The target was a bacterial SnoaL-like polyketide cyclase.

Target sequence: MSDDQKIQANVALAREYVEKVFNDHRPDLAVDYVTPDVRWHGGTLGTVEGADDVTGLLTAFIGGLDGLHAVEQDIIANEDTVVLRLVVTATHSSDLLGIPKTGLPLRWDAIDVYRIRDGKISEEWAADDLAAFLDQLDVVELPWKA

Starting minibinder: MTPEERAELFKKVLKIIKEEYGGDPEELIEELEEKEKNGTITEEEEFELFTARFAKNNPKLVPFFQ

Predicted structure:
């Protein structure tokens, strides 16, 4: 497979992962896109290891966010990495991240870095704008918004 | 199960672990693994086992989804 064909395959994999798992609300399908030993890094949320536990994390997250939908803004890729810049919308529909259900609409920016090995996601760095997320739910006061 | 049913069952099982198992998923795991071994586990119970294992492996995340 040429380097260009590999990059195109990586792009297709990442796009399908976002579409099927997140936008179609099928976290149970995550096991088809990740390696068995996948590592997920969520910053202050910590690291989750293994396809089953990543699937569990996604099940909880997607299940608490009705209508979760991610719209691709940019994509950058090479032979082993895809970076997606996304705008995400949802409704805060369940107790989530230690915050009781609010029913409020949410919109935030996310940047996801996917490392790809053997045609599957082996590692992910999820950089969601959690400050915006928390601010919209009235659980923080951002110092620059006084 | 539908994605909505899976999400609801996930939250329900985490709540059951907290309220009925003292926050410790080990006994629930053992009960469900026995059913798995005996071939009596249902599809719903397989997802319950999956959820309980998540809780065992990621205890610091469980409060976030209860």
């Amino acid at each position: 497979m040429s380097d260009d064909q590999k990059i195109q395959a990586n792009v297709a994999l990442a796009r399908e992962y976002v579409e099927k798992v997140f936008n179609d609300h099928r976290p149970d399908l995550a096991v088809d896109y990740v390696t068995p030993d996948v590592r997920w890094h969520g910053g202050t949320l910590g690291t989750v290891e293994g396809a089953d536990d990543v699937t569990g994390l996604l099940t909880a997250f997607i299940g608490g966010l009705d209508g979760l939908h991610a719209v691709e803004q940019d994509i950058i890729a090479n032979e082993d990495t895809v970076v997606l810049r996304l705008v995400v919308t949802a409704t805060h529909s369940s107790d989530l991240l230690g915050i009781p259900k609010t029913g409020l609409p949410l919109r935030w920016d996310a940047i996801d870095v996917y490392r790809i090995r053997d045609g599957k996601i082996s590692e992910e760095w999820a950089a969601d704008d959690l400050a915006a997320f928390l601010d919209q739910l009235d659980v923080v006061e951002l110092p620059w918004k006084a | 199960m539908t994605p909505e049913e899976r999400a609801e069952l996930f939250k329900k099982v985490l709540k059951i672990i907290k309220e009925e198992y003292g926050g410790d998923p080990e006994e629930l795991i053992e009960e469900l693994e026995e059913k798995e071994k005996n071939g009596t586990i249902t599809e719903e119970e397989e997802f319950e086992l999956f959820t309980a294992r998540f809780a065992k492996n990621n205890p610091k995340l469980v409060p976030f989804f209860q």

All structures and outcomes described here were computed, and none was measured in an experiment.

## Mutant 1: p.Phe64Tyr

In binder helix 4, Phe64 lay against target Leu45 and Leu97 and shared a backbone hydrogen bond with Leu97. Adding a hydroxyl was computed to be favorable. Tyr64 kept those contacts and hydrogen-bonded to the backbone of target Leu45, which probably explained the gain. This mutant became the reference, the design to beat and build on.

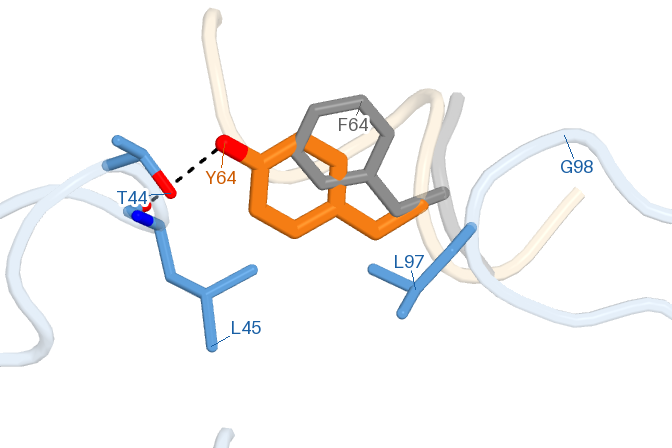
p.Phe64Tyr, with the old side chain gray, the new one orange, and target residues including Leu45 and Leu97 blue. Each close-up shows one of several predicted models, with close polar atoms joined by dashes; the description keeps to bonds found in a majority of the models.

## Mutant 2: p.Phe65Tyr

The binder's neighboring Phe65 nestled among target Leu57, Ala60, Phe61 and Leu96. Here the same substitution was computed to be strongly unfavorable, and no reliable binding pose emerged. This nonpolar pocket probably had neither room nor a partner for a hydroxyl.

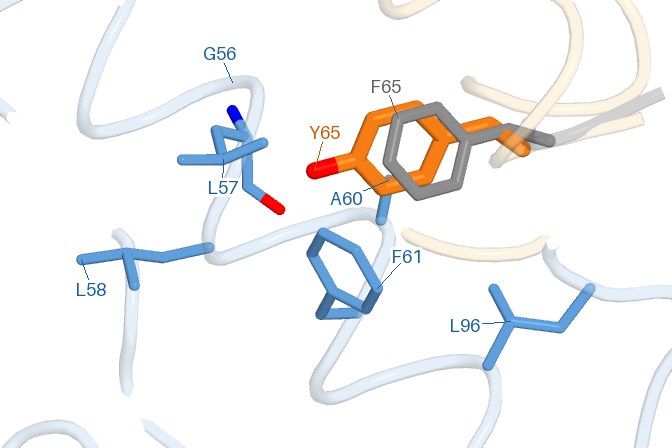
p.Phe65Tyr laid onto the earlier pose, with target Leu57, Ala60, Phe61 and Leu96.

## Mutant 3: p.Arg6Lys

Arg6, in binder helix 1, only grazed target Thr59. Lysine was computed to be neutral and was not kept. It brushed target Asp28 and Thr59, so exchanging positive side chains at this peripheral site apparently mattered little.

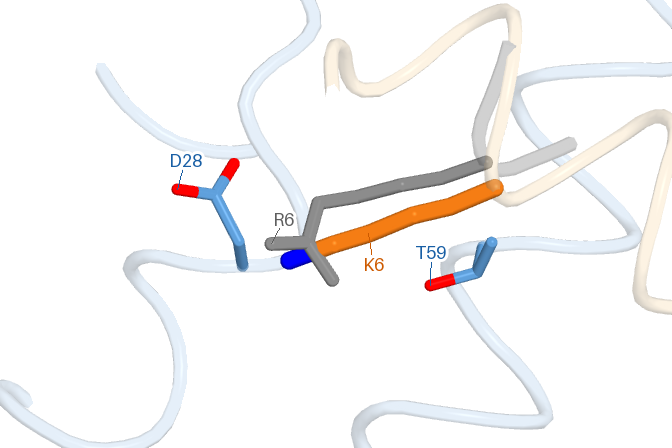
p.Arg6Lys beside target Asp28 and Thr59.

## Mutant 4: p.Pro3His

Near the start of binder helix 1, Pro3 rested on target His25 and Arg26. The mutation was computed to be favorable and entered the reference. His3 retained only the His25 contact, and binder Ala7 lost its packing against target Gly63, so the contacts did not explain the improvement.

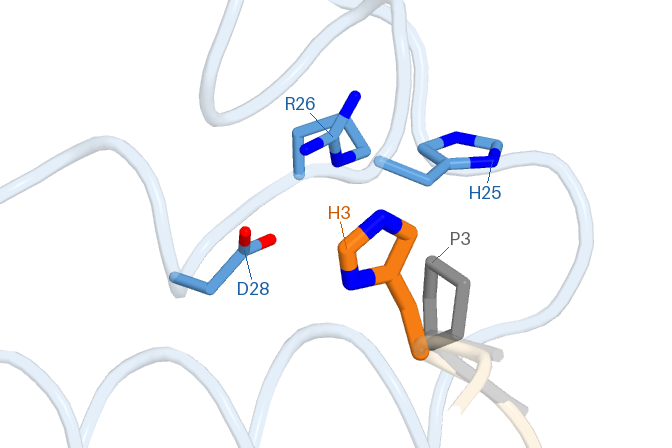
p.Pro3His with target His25, Arg26 and Asp28.

## Mutant 5: p.Phe65Trp

Tryptophan replaced binder Phe65 in the pocket formed by target Leu57, Ala60, Phe61 and Leu96. The result was computed to be strongly unfavorable, and the binder could not be placed with confidence. Tryptophan and tyrosine are both larger than phenylalanine and both carry a polar group, suggesting a snug, strictly nonpolar site.

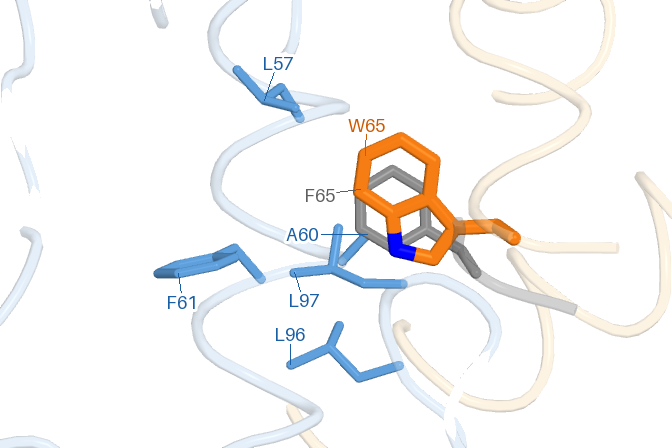
p.Phe65Trp with target Leu57, Ala60, Phe61, Leu96 and Leu97.

## Mutant 6: p.His3Val

Binder His3, which leaned on target His25, became valine. This was computed to be strongly favorable and gave the next reference. Val3 sat against target Pro27, Ile62 and Gly63, while binder Ala7 gained contact with target Ala60 and Gly63. The compact hydrophobic side chain probably seated helix 1 more closely. That apparently outweighed two costs: binder Glu4 approached the like-charged target Asp66, and binder Phe54 lost contact with target Gly56.

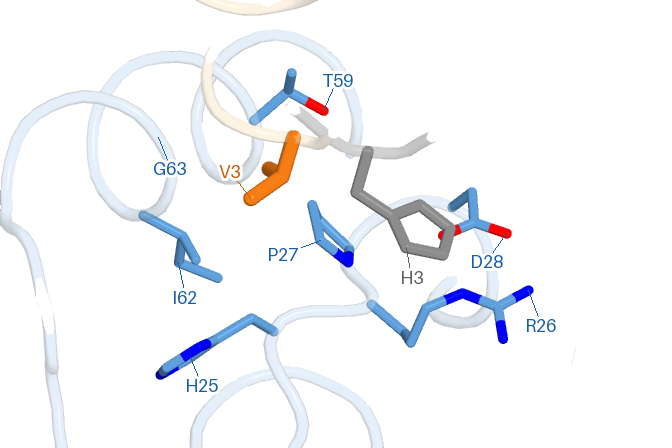
p.His3Val with target His25, Pro27, Ile62 and Gly63.

## Mutant 7: p.Glu4Ser and p.Phe10Asp

In binder helix 1, Glu4 sat near target Asp66, and Phe10 covered target Gly56 and Ala60. Together, the two mutations were computed to be unfavorable, and neither was kept.

Ser4 removed the charge conflict and hydrogen-bonded to the backbone of target Gly63, but Asp10 barely reached target Thr59. Packing shifted elsewhere, with binder Ala7 leaving target Ala60, and binder Tyr64 lost its side-chain hydrogen bond. Trading a ring for a charge over a nonpolar patch was the likelier cause, although neither mutation was tested alone.

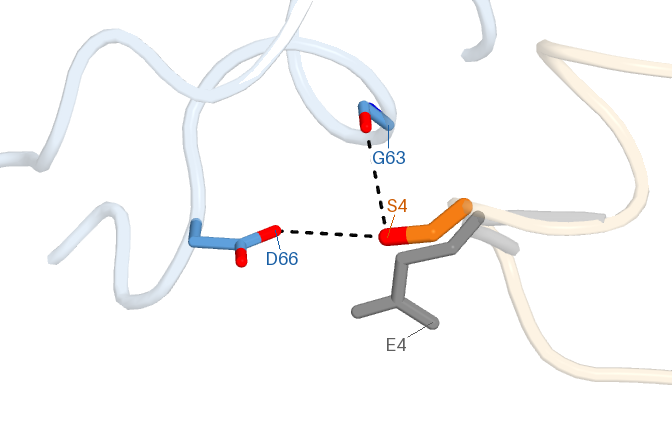
p.Glu4Ser with target Gly63 and Asp66.

## Mutant 8: p.Tyr64Gln

Binder Tyr64 packed against target Leu45 and Leu97 and hydrogen-bonded to both backbones. Glutamine was computed to be strongly unfavorable, yielding no trustworthy pose. It can form hydrogen bonds, but it probably offered the two leucines too little hydrophobic surface.

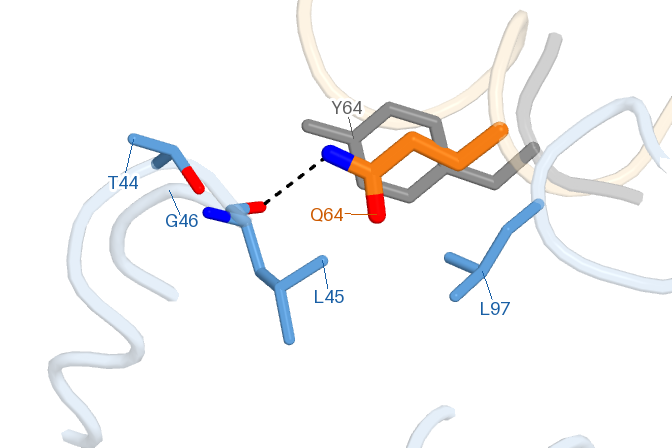
p.Tyr64Gln with target Thr44, Leu45, Gly46 and Leu97.

## Mutant 9: p.Arg6Tyr and p.Phe50Ser

Binder Arg6 skimmed target Thr59, while Phe50 in binder helix 3 lay across target Asp52, Thr55 and Gly56. The pair was computed to be favorable, and both mutations were carried forward.

Tyr6 still only skimmed Thr59, and Ser50 scarcely met target Asp53. Binder Phe47, however, now packed against Thr59, while binder Tyr64 lost its hydrogen bond to target Leu45. Removing the bulky Phe50 may have let Phe47 settle onto the target, but the gain could not be assigned to either mutation alone.

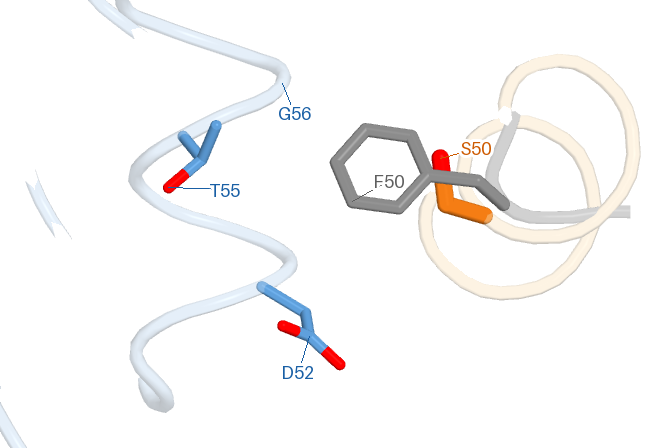
p.Phe50Ser with target Asp52, Thr55 and Gly56.

## Mutant 10: p.Leu61Trp and p.Tyr64Trp

In binder helix 4, Leu61 lightly touched target Leu45 and Val48, and Tyr64 rested on Leu45 with its backbone bonded to target Leu97. Two tryptophans were computed to be strongly unfavorable.

Trp61 spread over target Trp40, Leu45, Gly46, Val48, Leu57 and Phe61. Trp64 shifted its packing to target Leu97 and made backbone hydrogen bonds with Leu97 and Gly98. These richer contacts did not account for the result. Crowding was possible, with either ring or both responsible.

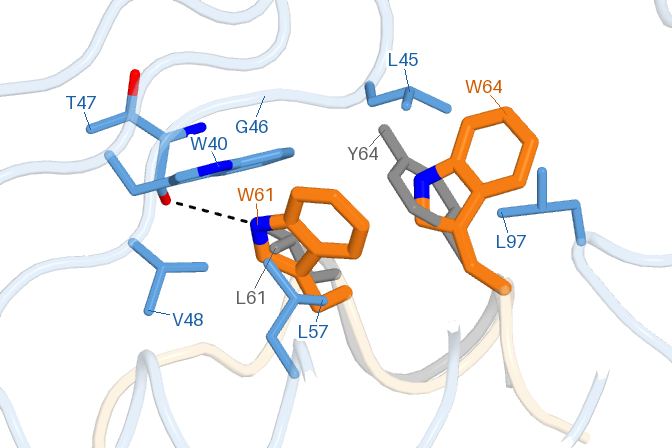
p.Leu61Trp and p.Tyr64Trp with target Trp40, Leu45, Val48, Leu57 and Leu97.

## Mutant 11: p.Asn58His

Asn58, in a binder loop, hydrogen-bonded to target Asp53. The change was computed to be neutral, so the reference kept asparagine. His58 preserved that bond, packed against target Val48, Glu49 and Asp53, and bonded to the Glu49 backbone. Binder Tyr64 regained its bond to target Leu45, but binder Phe54 lost target Leu57. Gains and losses may have cancelled.

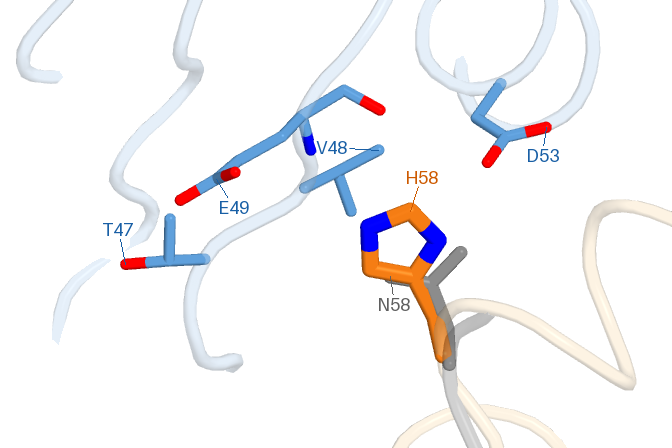
p.Asn58His with target Val48, Glu49 and Asp53.

## Mutant 12: p.Phe47Leu

Phe47, in binder helix 3, lay on target Thr59. Shrinking it to leucine was computed to be strongly unfavorable. Leu47 made no consistent target contact, and gains elsewhere, including binder Val3 against Thr59 and binder Asn58 against target Val48, did not compensate. The ring's reach seemed necessary to span the gap.

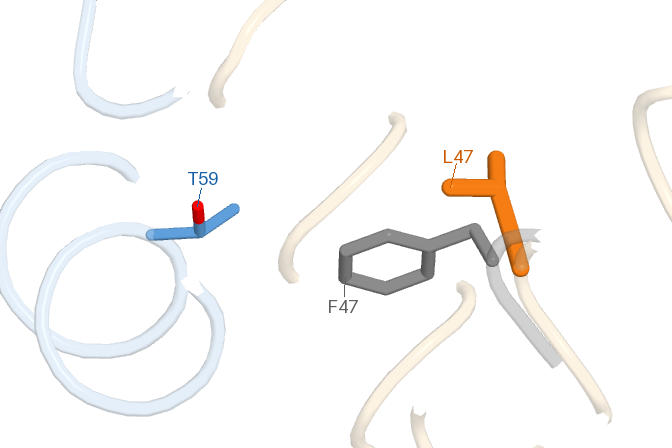
p.Phe47Leu beside target Thr59.

## Mutant 13: p.Phe54Val

Farther along binder helix 3, Phe54 contacted target Asp53 and Leu57. Valine here was computed to be strongly unfavorable. The binder adopted a different pose, with Val54 against target Asp28 and Thr59, suggesting that the large ring had helped fix the original orientation.

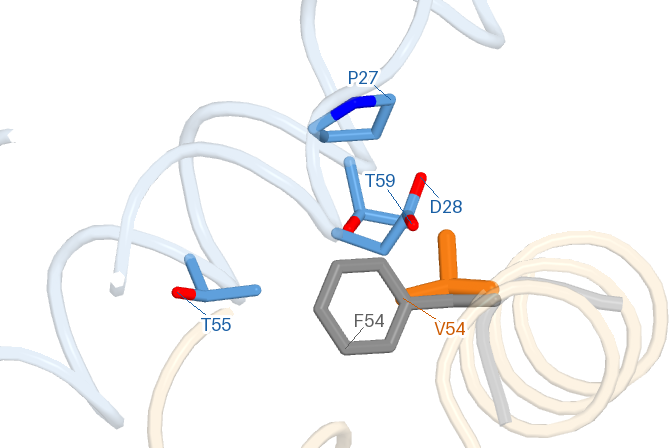
p.Phe54Val, with the old binder laid onto the new pose near target Pro27, Asp28, Thr55 and Thr59.

## Mutant 14: p.Lys11Glu

Lys11, in binder helix 1, hydrogen-bonded to the backbone of target Asp95. Reversing its charge was computed to be unfavorable. Glu11 made only glancing contact with target Asp95 and Leu96, although binder Leu61 gained packing against target Leu45. Glutamate could not donate the lost hydrogen bond and was probably repelled by Asp95.

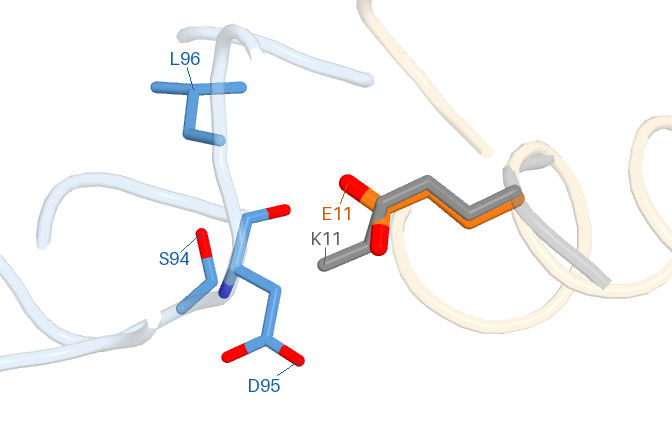
p.Lys11Glu with target Ser94, Asp95 and Leu96.

## Mutant 15: p.Tyr64Leu

Binder Tyr64 still lay on target Leu45, with its backbone bonded to target Leu97. Leucine was computed to be neutral and was not adopted. Leu64 packed against Leu97 and made backbone bonds with target Leu97 and Gly98, while binder Leu61 took up the Leu45 contact. An aliphatic side chain apparently sufficed, at least in a reference where tyrosine had already lost its extra hydrogen bond.

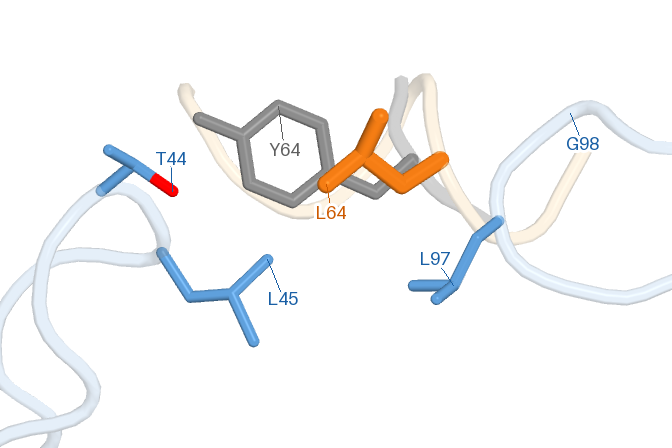
p.Tyr64Leu with target Leu45, Leu97 and Gly98.

## Mutant 16: p.Tyr6Leu

Binder Tyr6 had only marginal contact with target Thr59. Its replacement was computed to be neutral, leaving the reference unchanged. Leu6 touched Thr59 just as lightly, consistent with a position that contributed little to the interface.

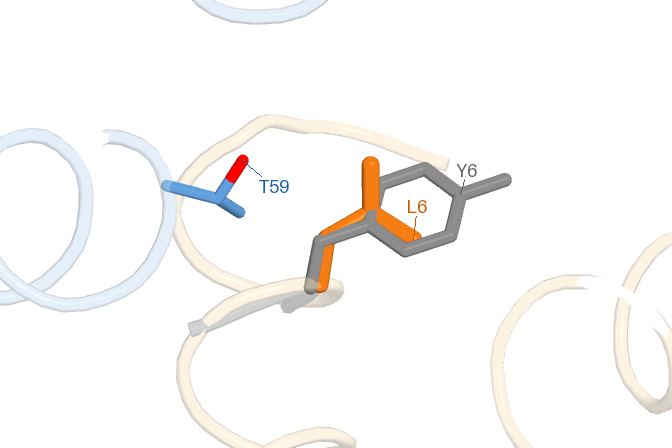
p.Tyr6Leu beside target Thr59.

## The resulting design and what the predictions favored

The best design overall was mutant 9, which differed from the start by p.Pro3Val, p.Arg6Tyr, p.Phe50Ser and p.Phe64Tyr. Relative to the start it was computed to be strongly favorable, and its interface was predicted with confidence.

Final sequence: MTVEEYAELFKKVLKIIKEEYGGDPEELIEELEEKEKNGTITEEEEFELSTARFAKNNPKLVPYFQ

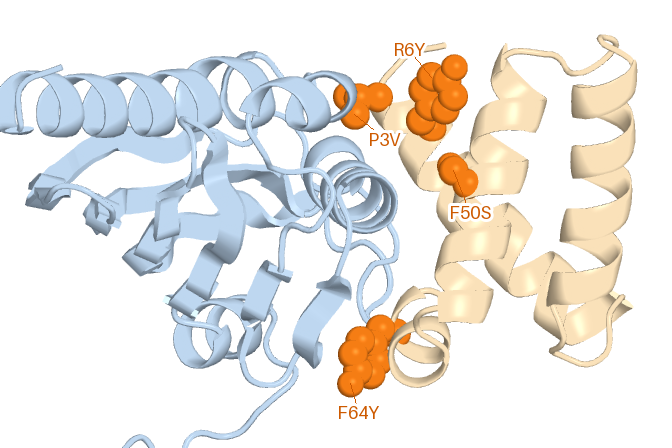
The final complex, with the target pale blue, the binder pale orange, and side chains that differ from the start as orange spheres.

The predictions favored a binder that covered the target helix around Asp53 to Gly63 with well-fitted hydrophobic side chains. Phenylalanine was preferred at binder position 65, in the pocket of target Leu57, Ala60, Phe61 and Leu96, at position 54 against target Asp53 and Leu57, and at position 47 against target Thr59. Binder position 64 called for hydrophobic bulk, such as tyrosine or leucine, alongside its backbone bond to target Leu97.

In binder helix 1, compact Val3 was the best residue tried at its position, while Ala7 and Phe10 covered the small target residues Gly56, Ala60 and Gly63. Polar contacts completed the modelled interface: binder Lys11 donated a hydrogen bond to the backbone of target Asp95, and binder Asn57 and Asn58 bonded to target Asp53. Binder position 6 was permissive, position 58 accepted histidine, and position 50 did not need its ring, at least alongside Tyr6.

On the binder, the predictions argued against larger rings at 65, smaller side chains at 47 or 54, glutamine at 64 and a negative charge at 11. They also disfavored tryptophans at both 61 and 64, and aspartate at 10 combined with serine at 4. Additional contacts alone were a poor guide to a better predicted design.